# Side-chain replacements in a minibinder against shikimate kinase

Target, shikimate kinase from Eggerthellaceae: MELARPVFFVGFMGAGKTSVARRLARSCSVASVDMDTYLERREGKRVKEIFAESGEEGFRAVETDVLAELAAKEPLLVSCGGGVILREENRAILAEGGFVVYLRVTADEAASRISDTSSRPLFQDLEAARARCEERLPLYEAVADVTVDTAGKGVAAIAREVQRLLEKEGILCRRPR

Starting binder: MNEIEQLLFARLLDFTEEELDRLLAEFKAKGITLDEIEEAGRELRDEFGFDPDDDESRKMGDYFDYPIDYLVRKFNQ

Here is the predicted structure of the unmutated complex.
Amino acid sequence: MELARPVFFVGFMGAGKTSVARRLARSCSVASVDMDTYLERREGKRVKEIFAESGEEGFRAVETDVLAELAAKEPLLVSCGGGVILREENRAILAEGGFVVYLRVTADEAASRISDTSSRPLFQDLEAARARCEERLPLYEAVADVTVDTAGKGVAAIAREVQRLLEKEGILCRRPR
Amino acid sequence: MNEIEQLLFARLLDFTEEELDRLLAEFKAKGITLDEIEEAGRELRDEFGFDPDDDESRKMGDYFDYPIDYLVRKFNQ
């Protein structure tokens, strides 16, 4: 299989973007990259070090540069940081540079996936987190070419659904002989 | 989770510094102390249990730490 354009996975932290992108990359023999891993390697610093030294504005500037670089490379699957949609410039790069898959997650599932272990008390009242998800939804929807609901689905099922969508859209196709 | 932890958690999913400034103003208006913010941050981090040996979990922890550090740093400014 090969990609006709870069594919960008967007969504909240905990939506499964990296896991889904990696699973799809293995199934289809295409390249994938985690944007934050790429960013850390390029800068020689951890995400928290970039924030500590340069604040949010500095981190977002590096994020924009990395996003533009990845959009210009040979097509690959890119799992984006949760805040990638916050800058208007990033939204323009995403919309023009490739095909955007929004992995939609509920606040409840995001919290569960982040903590992976016994964080059961955290799920007693998530009203503020749910309101947060609602606040960001228009930004994700504005850049998304397709939206995939993740509720109640494992990584394998989400990856298969994404694969079918990418094939339907002509983004993922069989190599010509 | 108590009220402080719930409000912090909502901002740890995703944030801007402007949003954190508003949260800090809200905490001060409610009489919430620096010690209470620090404790809530520690409790949330412990509940999530970010694994330093798993790169994805470690990166989530890095994103988790900055909003709390920002609030603590700004509290006395």
């Amino acid at each position: 299989m090969e990609l006709a354009r870069p594919v960008f996975f967007v969504g909240f932290m905990g939506a499964g973007k990296t896991s889904v992108a990696r699973r799809l990359a293995r199934s289809c023999s295409v390249a994938s990259v985690d944007m934050d891993t790429y960013l850390e390697r390029r800068e020689g610093k951890r995400v928290k070090e970039i924030f500590a030294e340069s604040g949010e504005e500095g981190f977002r500037a590096v994020e924009t540069d990395v996003l533009a670089e990845l959009a210009a490379k040979e097509p690959l699957l890119v799992s984006c940081g949760g805040g990638v949609i916050l800058r208007e410039e990033n939204r323009a790069i995403l919309a023009e540079g490739g095909f955007v898959v929004y992995l939609r997650v509920t606040a409840d599932e995001a919290a569960s996936r982040i903590s992976d272990t016994s964080s059961r008390p955290l799920f007693q009242d998530l009203e503020a987190a749910r309101a947060r998800c609602e606040e960001r939804l228009p930004l994700y929807e504005a850049v998304a070419d397709v939206t995939v609901d993740t509720a109640g689905k494992g990584v394998a099922a989400i990856a298969r659904e994404v694969q079918r969508l990418l094939e339907k859209e002509g983004i993922l196709c069989r190599r010509p002989r | 989770m108590n009220e402080i932890e719930q409000l912090l958690f909502a901002r740890l999913l995703d944030f801007t510094e402007e949003e954190l400034d508003r949260l800090l103003a809200e905490f001060k208006a409610k009489g919430i102390t620096l010690d209470e913010i620090e404790e809530a941050g520690r409790e949330l981090r412990d509940e999530f249990g970010f694994d330093p040996d798993d790169d994805e979990s470690r990166k989530m922890g890095d994103y988790f730490d900055y909003p709390i550090d920002y609030l603590v740093r700004k509290f006395n400014q």

All structures and binding outcomes described here were computed, not measured.

## Helix 4 and its neighbours

The starting binder, which served as the first template, was changed by p.Asp55Phe and p.Glu56Ala. What followed for predicted binding was severe impairment. In helix 4, binder Asp55 had only grazed target Thr37, while binder Glu56 had met target Thr18 and formed a salt bridge with Arg22. The variant could not be placed reliably, and neither replacement could be blamed alone.

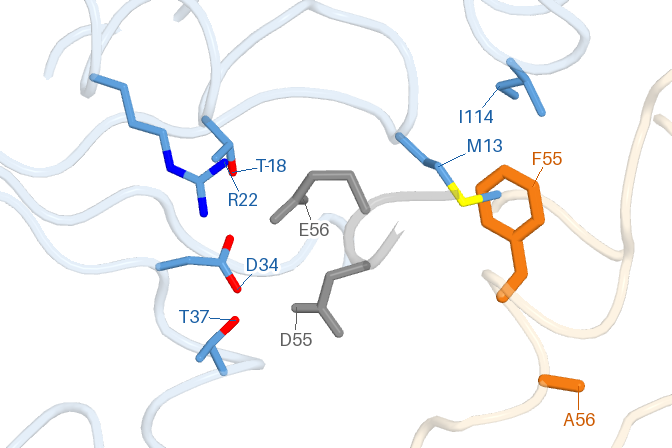
p.Asp55Phe and p.Glu56Ala overlaid on the template's pose near target Thr18, Arg22 and Thr37, with old side chains gray, new ones orange and target residues blue. Throughout, dashed lines are the polar contacts of just the one model drawn; the text counts only contacts that most of the models share.

Where p.Phe48Tyr and p.Asp62Ser were made, modelled affinity fell steeply. Binder Phe48 in helix 3 had rested against target Ile114, Ser115 and Leu122, and binder Asp62 had paired with target Arg46. A hydroxyl may have suited the largely nonpolar patch poorly, but no dependable complex emerged to show this.

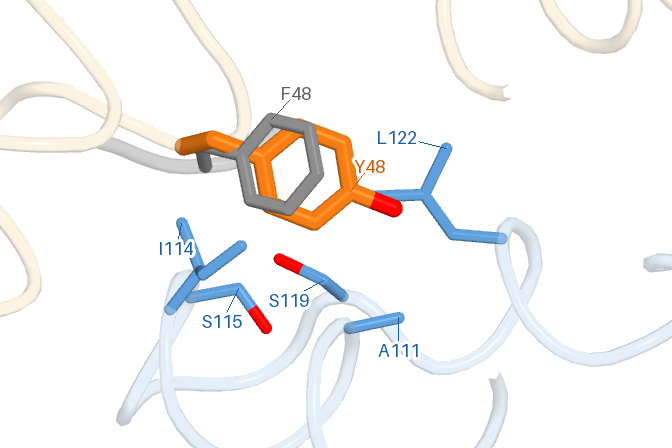
p.Phe48Tyr overlaid on the template's pose near target Ile114, Ser115 and Leu122.

With p.Glu17Ala and p.Tyr66Trp in place, the target was predicted to be engaged worse than by the template. Binder Ala17 in helix 2 kept a backbone hydrogen bond to target Glu56 but lost the one made by glutamate's side chain. Binder Trp66 retained target Phe51 and reached Glu56, while binder Phe15 lost contact with that phenylalanine. Either replacement could have been responsible.

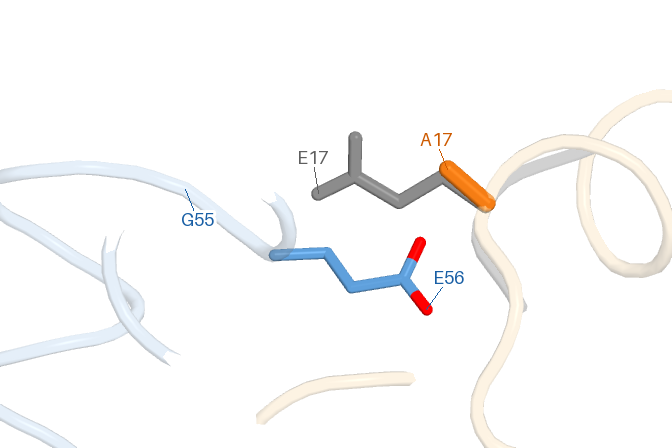
p.Glu17Ala beside target Gly55 and Glu56.

The variant with p.Glu56Ser and p.Tyr66Ser was dropped, as it was predicted to bind far worse. Serine offered neither the charge that had faced target Arg22 nor the ring that had covered target Phe51. Without a credible pose, the two effects remained unresolved.

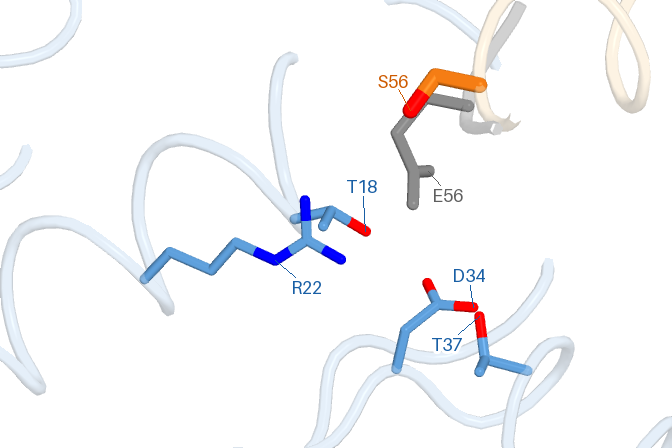
p.Glu56Ser overlaid on the template's pose near target Thr18, Arg22 and Asp34.

Changing the binder by p.Lys59His had no net effect on predicted binding. Binder Lys59 had formed a salt bridge with target Asp34 and a hydrogen bond with Thr37. Histidine instead lay against target Asp36 and Thr37 and hydrogen-bonded to Glu40, apparently an even exchange. The template kept lysine.

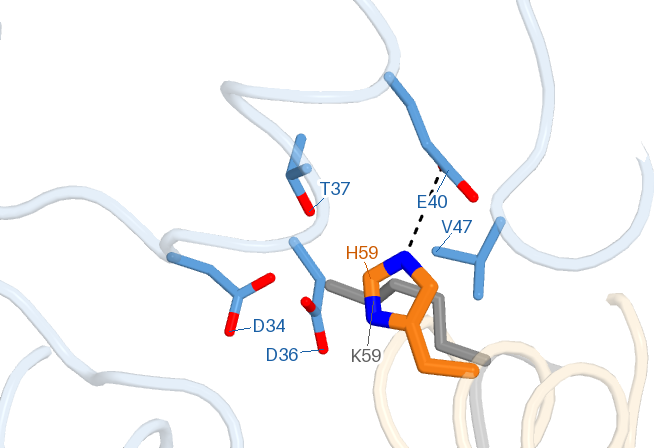
p.Lys59His among target Asp34, Asp36, Thr37 and Glu40.

## The loop after helix 1 and the other contact helices

Where p.Thr16Leu was made, computed affinity dropped sharply. Binder Thr16 had lain against target Glu56, and the variant had no convincing placement. Threonine just before a helix often caps it, so leucine may have unsettled the start of helix 2.

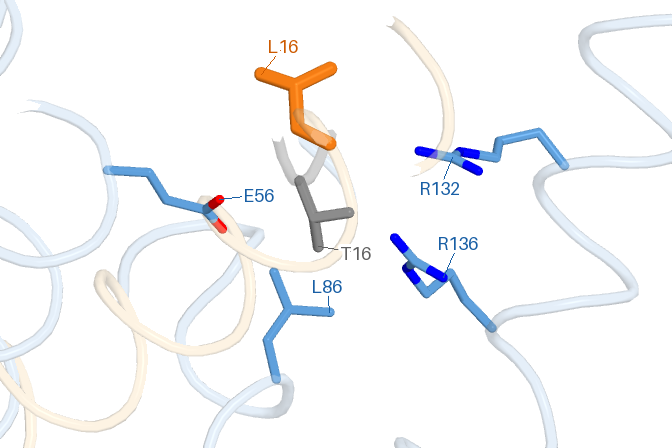
p.Thr16Leu overlaid on the template's pose near target Glu56 and Leu86.

With p.Thr16Gln and p.Tyr66Glu in place, modelled engagement was far weaker than the template's. No reliable pose was obtained. Glutamine might also have capped helix 2 poorly, while binder Glu66 put a charge where a ring had met target Phe51.

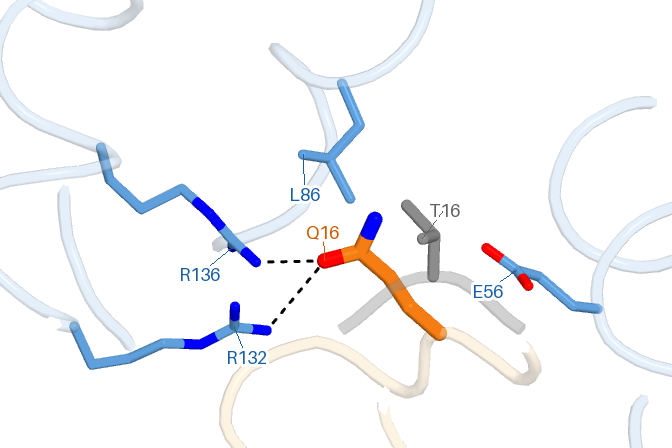
p.Thr16Gln near target Glu56, Leu86 and Arg136.

The p.Leu12His variant was discarded, with much poorer binding predicted. Binder Leu12 in helix 1 had merely brushed target Met13, so its contacts did not explain the loss of a trustworthy pose. The position may have needed a nonpolar side chain.

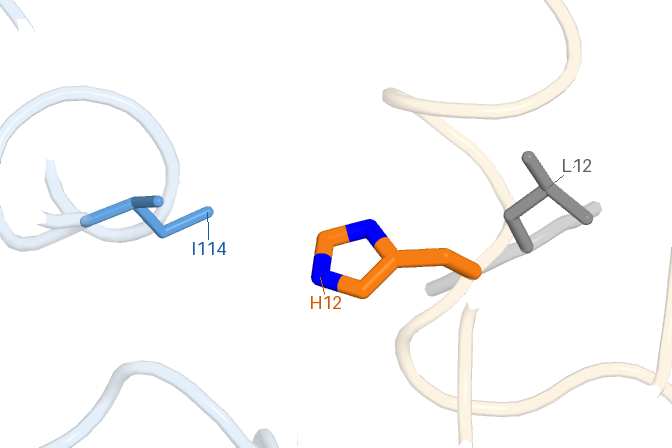
p.Leu12His near target Ile114.

The binder was changed by p.Glu47Met, with no net effect on expected binding. In helix 3, methionine kept the contact with target Leu122 and added Arg120, but binder Asp14 and Phe50 lost target Phe12 and Ile114, respectively. Gains and losses seemed to cancel, and the template was retained.

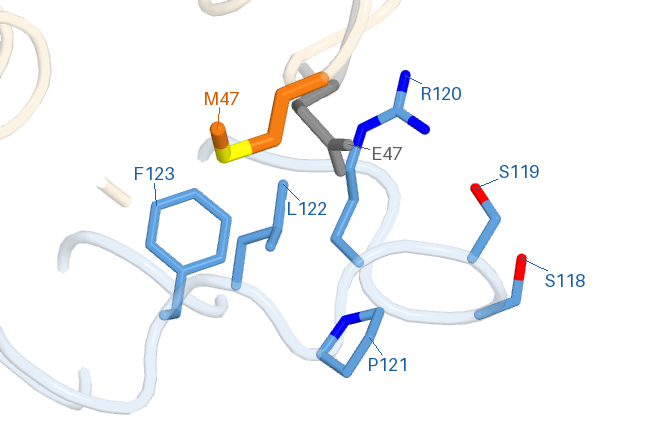
p.Glu47Met beside target Arg120 and Leu122.

Where p.Leu13Tyr and p.Glu17Phe were made, predicted affinity plunged. Binder Leu13 had occupied a nonpolar site at target Phe12 and Ala129, and binder Glu17 had hydrogen-bonded to target Glu56. The variant's position was uncertain, but a buried hydroxyl or a lost side-chain hydrogen bond could have contributed.

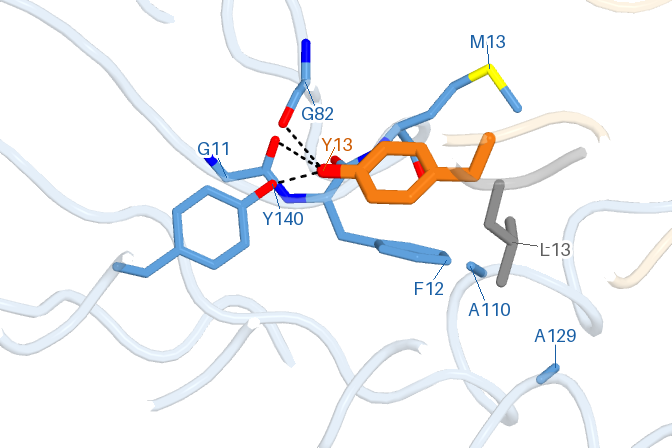
p.Leu13Tyr near target Phe12, Met13 and Ala129.

With p.Phe15Tyr and p.Tyr66Glu in place, the modelled target was engaged far worse than by the template. Both original binder rings had touched target Phe51, and no dependable complex remained. Glutamate at binder position 66 again accompanied a large loss, although it was never tested alone.

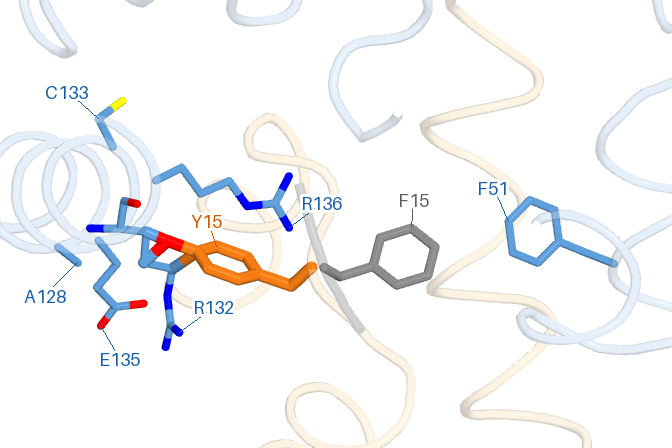
p.Phe15Tyr with target Phe51, Arg132 and Arg136.

The variant with p.Leu12Met and p.Glu17Ser was predicted to bind better and became the template. Binder Met12, like leucine, only skimmed target Met13. Binder Ser17 hydrogen-bonded to target Glu56 through both backbone and side chain, without setting one negative charge against another. In the adjoining loop, binder Asp14 reached target Leu86, and binder Phe15 gained a backbone hydrogen bond to target Arg60.

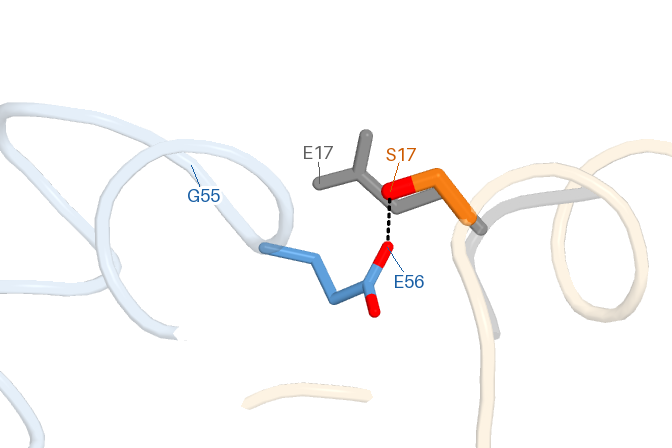
p.Glu17Ser beside target Gly55 and Glu56.

This template was changed by p.Met1Ile and p.Glu19Gln, and a large impairment of computed binding followed. Binder Met1 had contacted target Leu122 and Leu126, while binder Glu19 had formed salt bridges with target Arg132 and Arg136. Lost charge pairing or altered terminal packing might explain why no reliable pose emerged.

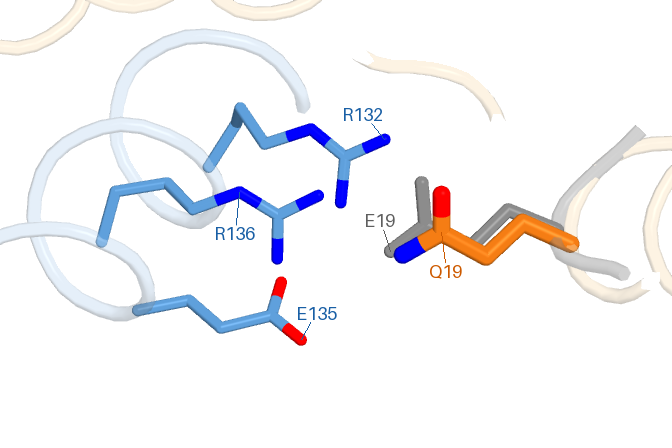
p.Glu19Gln overlaid on the template's pose near target Arg132, Glu135 and Arg136.

Where p.Ser17Glu was made, predicted affinity fell. Glutamate again faced the like charge of target Glu56, and binder Asp14 lost its salt bridge to target Arg132 and its contact with Leu86. Because binder Met12 remained, this reversal isolated a benefit of Ser17, probably hydrogen bonding without repulsion. Serine was kept.

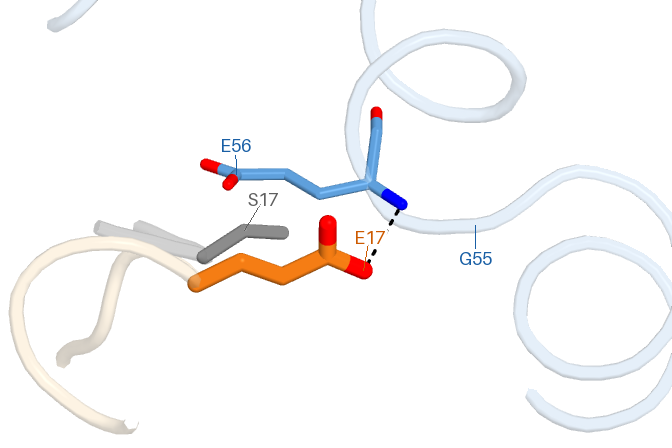
p.Ser17Glu beside target Gly55 and Glu56.

## The faces of helices 1, 3 and 4

With p.Leu13Phe in place, the target was predicted to be engaged about as well as by the template. The ring kept target Phe12 and Ala129 and added Ala110, but binder Phe64 lost target Met13 and Ile114. The site appeared to accept extra nonpolar bulk without benefit, and leucine stayed.

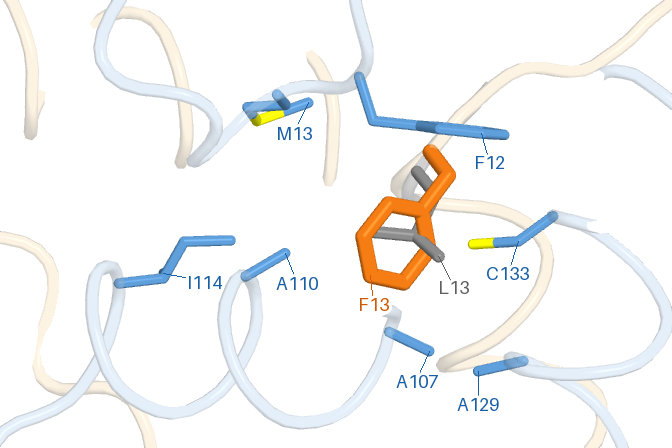
p.Leu13Phe among target Phe12, Ala110 and Ala129.

The variant with p.Arg11Gln and p.Lys59His was kept as the template, with stronger binding predicted. Binder Arg11 had placed a positive charge beside target Arg132, whereas glutamine hydrogen-bonded to that arginine, as did the backbone of binder Ala10. Binder His59 again bonded to target Glu40. Histidine's earlier neutral result suggested that relieved repulsion at position 11 mattered more, though Gln11 was not tested alone. The gain came despite loss of the salt bridge from binder Glu56 to target Arg22.

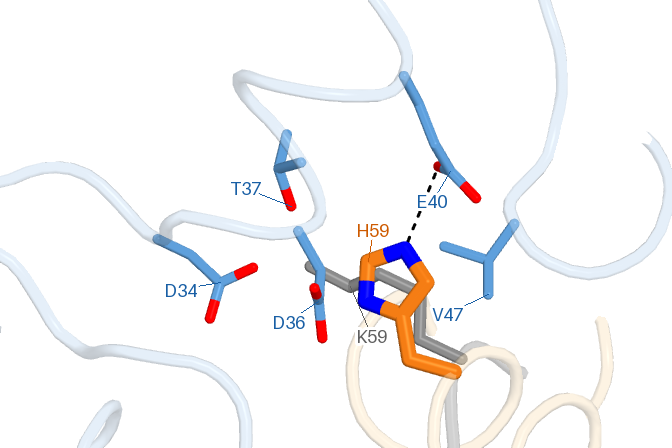
p.Lys59His among target Asp36, Thr37 and Glu40.

The binder was changed by p.Phe48Leu. What followed for modelled binding was enhancement, and the replacement was carried forward. Binder Leu48 kept target Ser115 and exchanged Ile114 for Phe123, which binder Phe9 now also touched. The smaller nonpolar side chain may have let that target ring settle against helices 1 and 3.

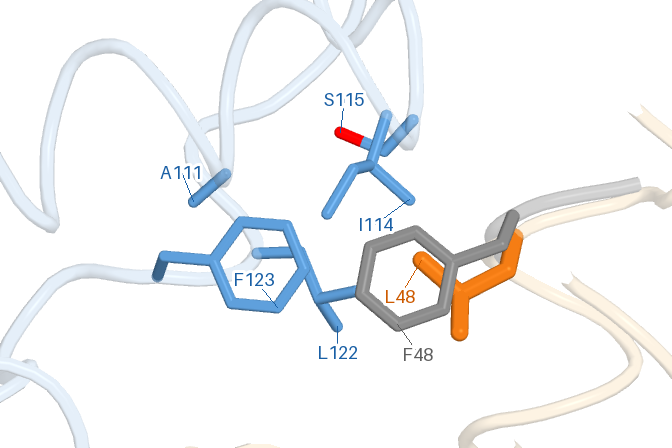
p.Phe48Leu near target Ile114, Ser115 and Phe123.

Where p.Glu56His and p.Arg58Tyr were made, expected affinity fell far below the template's. Binder Glu56 had only lightly contacted target Thr18 and Ser19, whereas binder Arg58 had formed a salt bridge with target Glu40 and leaned on Arg46. Losing that bridge was a plausible cause, but the paired replacements and uncertain pose left this open.

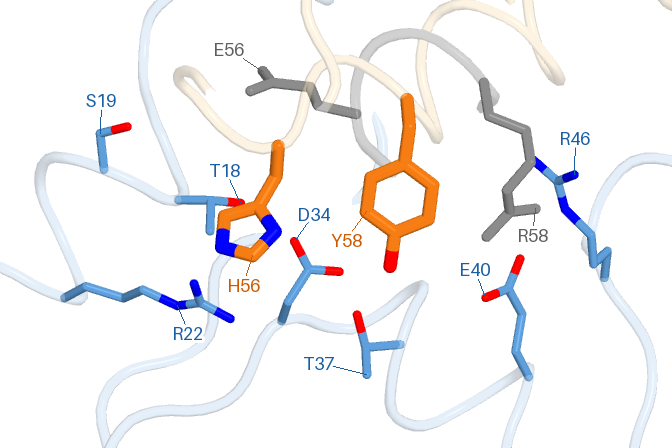
p.Glu56His and p.Arg58Tyr overlaid on the template's pose near target Thr18, Glu40 and Arg46.

## The whole interface

The best design combined p.Arg11Gln, p.Leu12Met, p.Glu17Ser, p.Phe48Leu and p.Lys59His. It was predicted to bind far better than the starting binder, through a confidently modelled interface.

Final binder: MNEIEQLLFAQMLDFTSEELDRLLAEFKAKGITLDEIEEAGRELRDELGFDPDDDESRHMGDYFDYPIDYLVRKFNQ

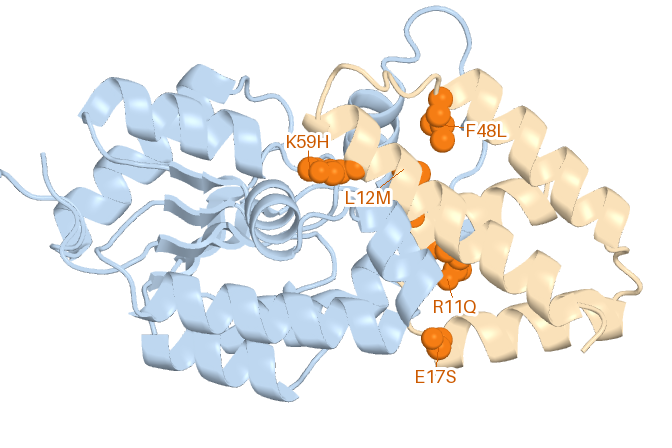
The final complex, with the target pale blue, the binder pale orange and side chains differing from the start as orange spheres.

The predictions favored nonpolar binder side chains at positions 9, 12, 13, 48 and 60, against the target surface formed by Phe12, Met13, Ile114, Phe123 and Ala129. Leucine was preferred to phenylalanine at binder position 48, while either served at 13. The rings of binder Phe15, Tyr63 and Tyr66 gathered around target Phe51.

Near target charges, the favored design used opposite charges or neutral hydrogen-bonding groups. Binder Asp14 and Glu19 paired with target Arg132 and Arg136, and binder Arg58 with target Glu40. Binder Ser17 and Gln11 offered hydrogen bonds in place of like charges beside target Glu56 and Arg132, respectively.

The predictions disfavored histidine at binder position 12, leucine at 16 and glutamate at 17. Less conclusively, because these replacements came in pairs, they also argued against tyrosine at binder positions 13, 15 and 48, and against giving up binder Glu19, Arg58 or Tyr66.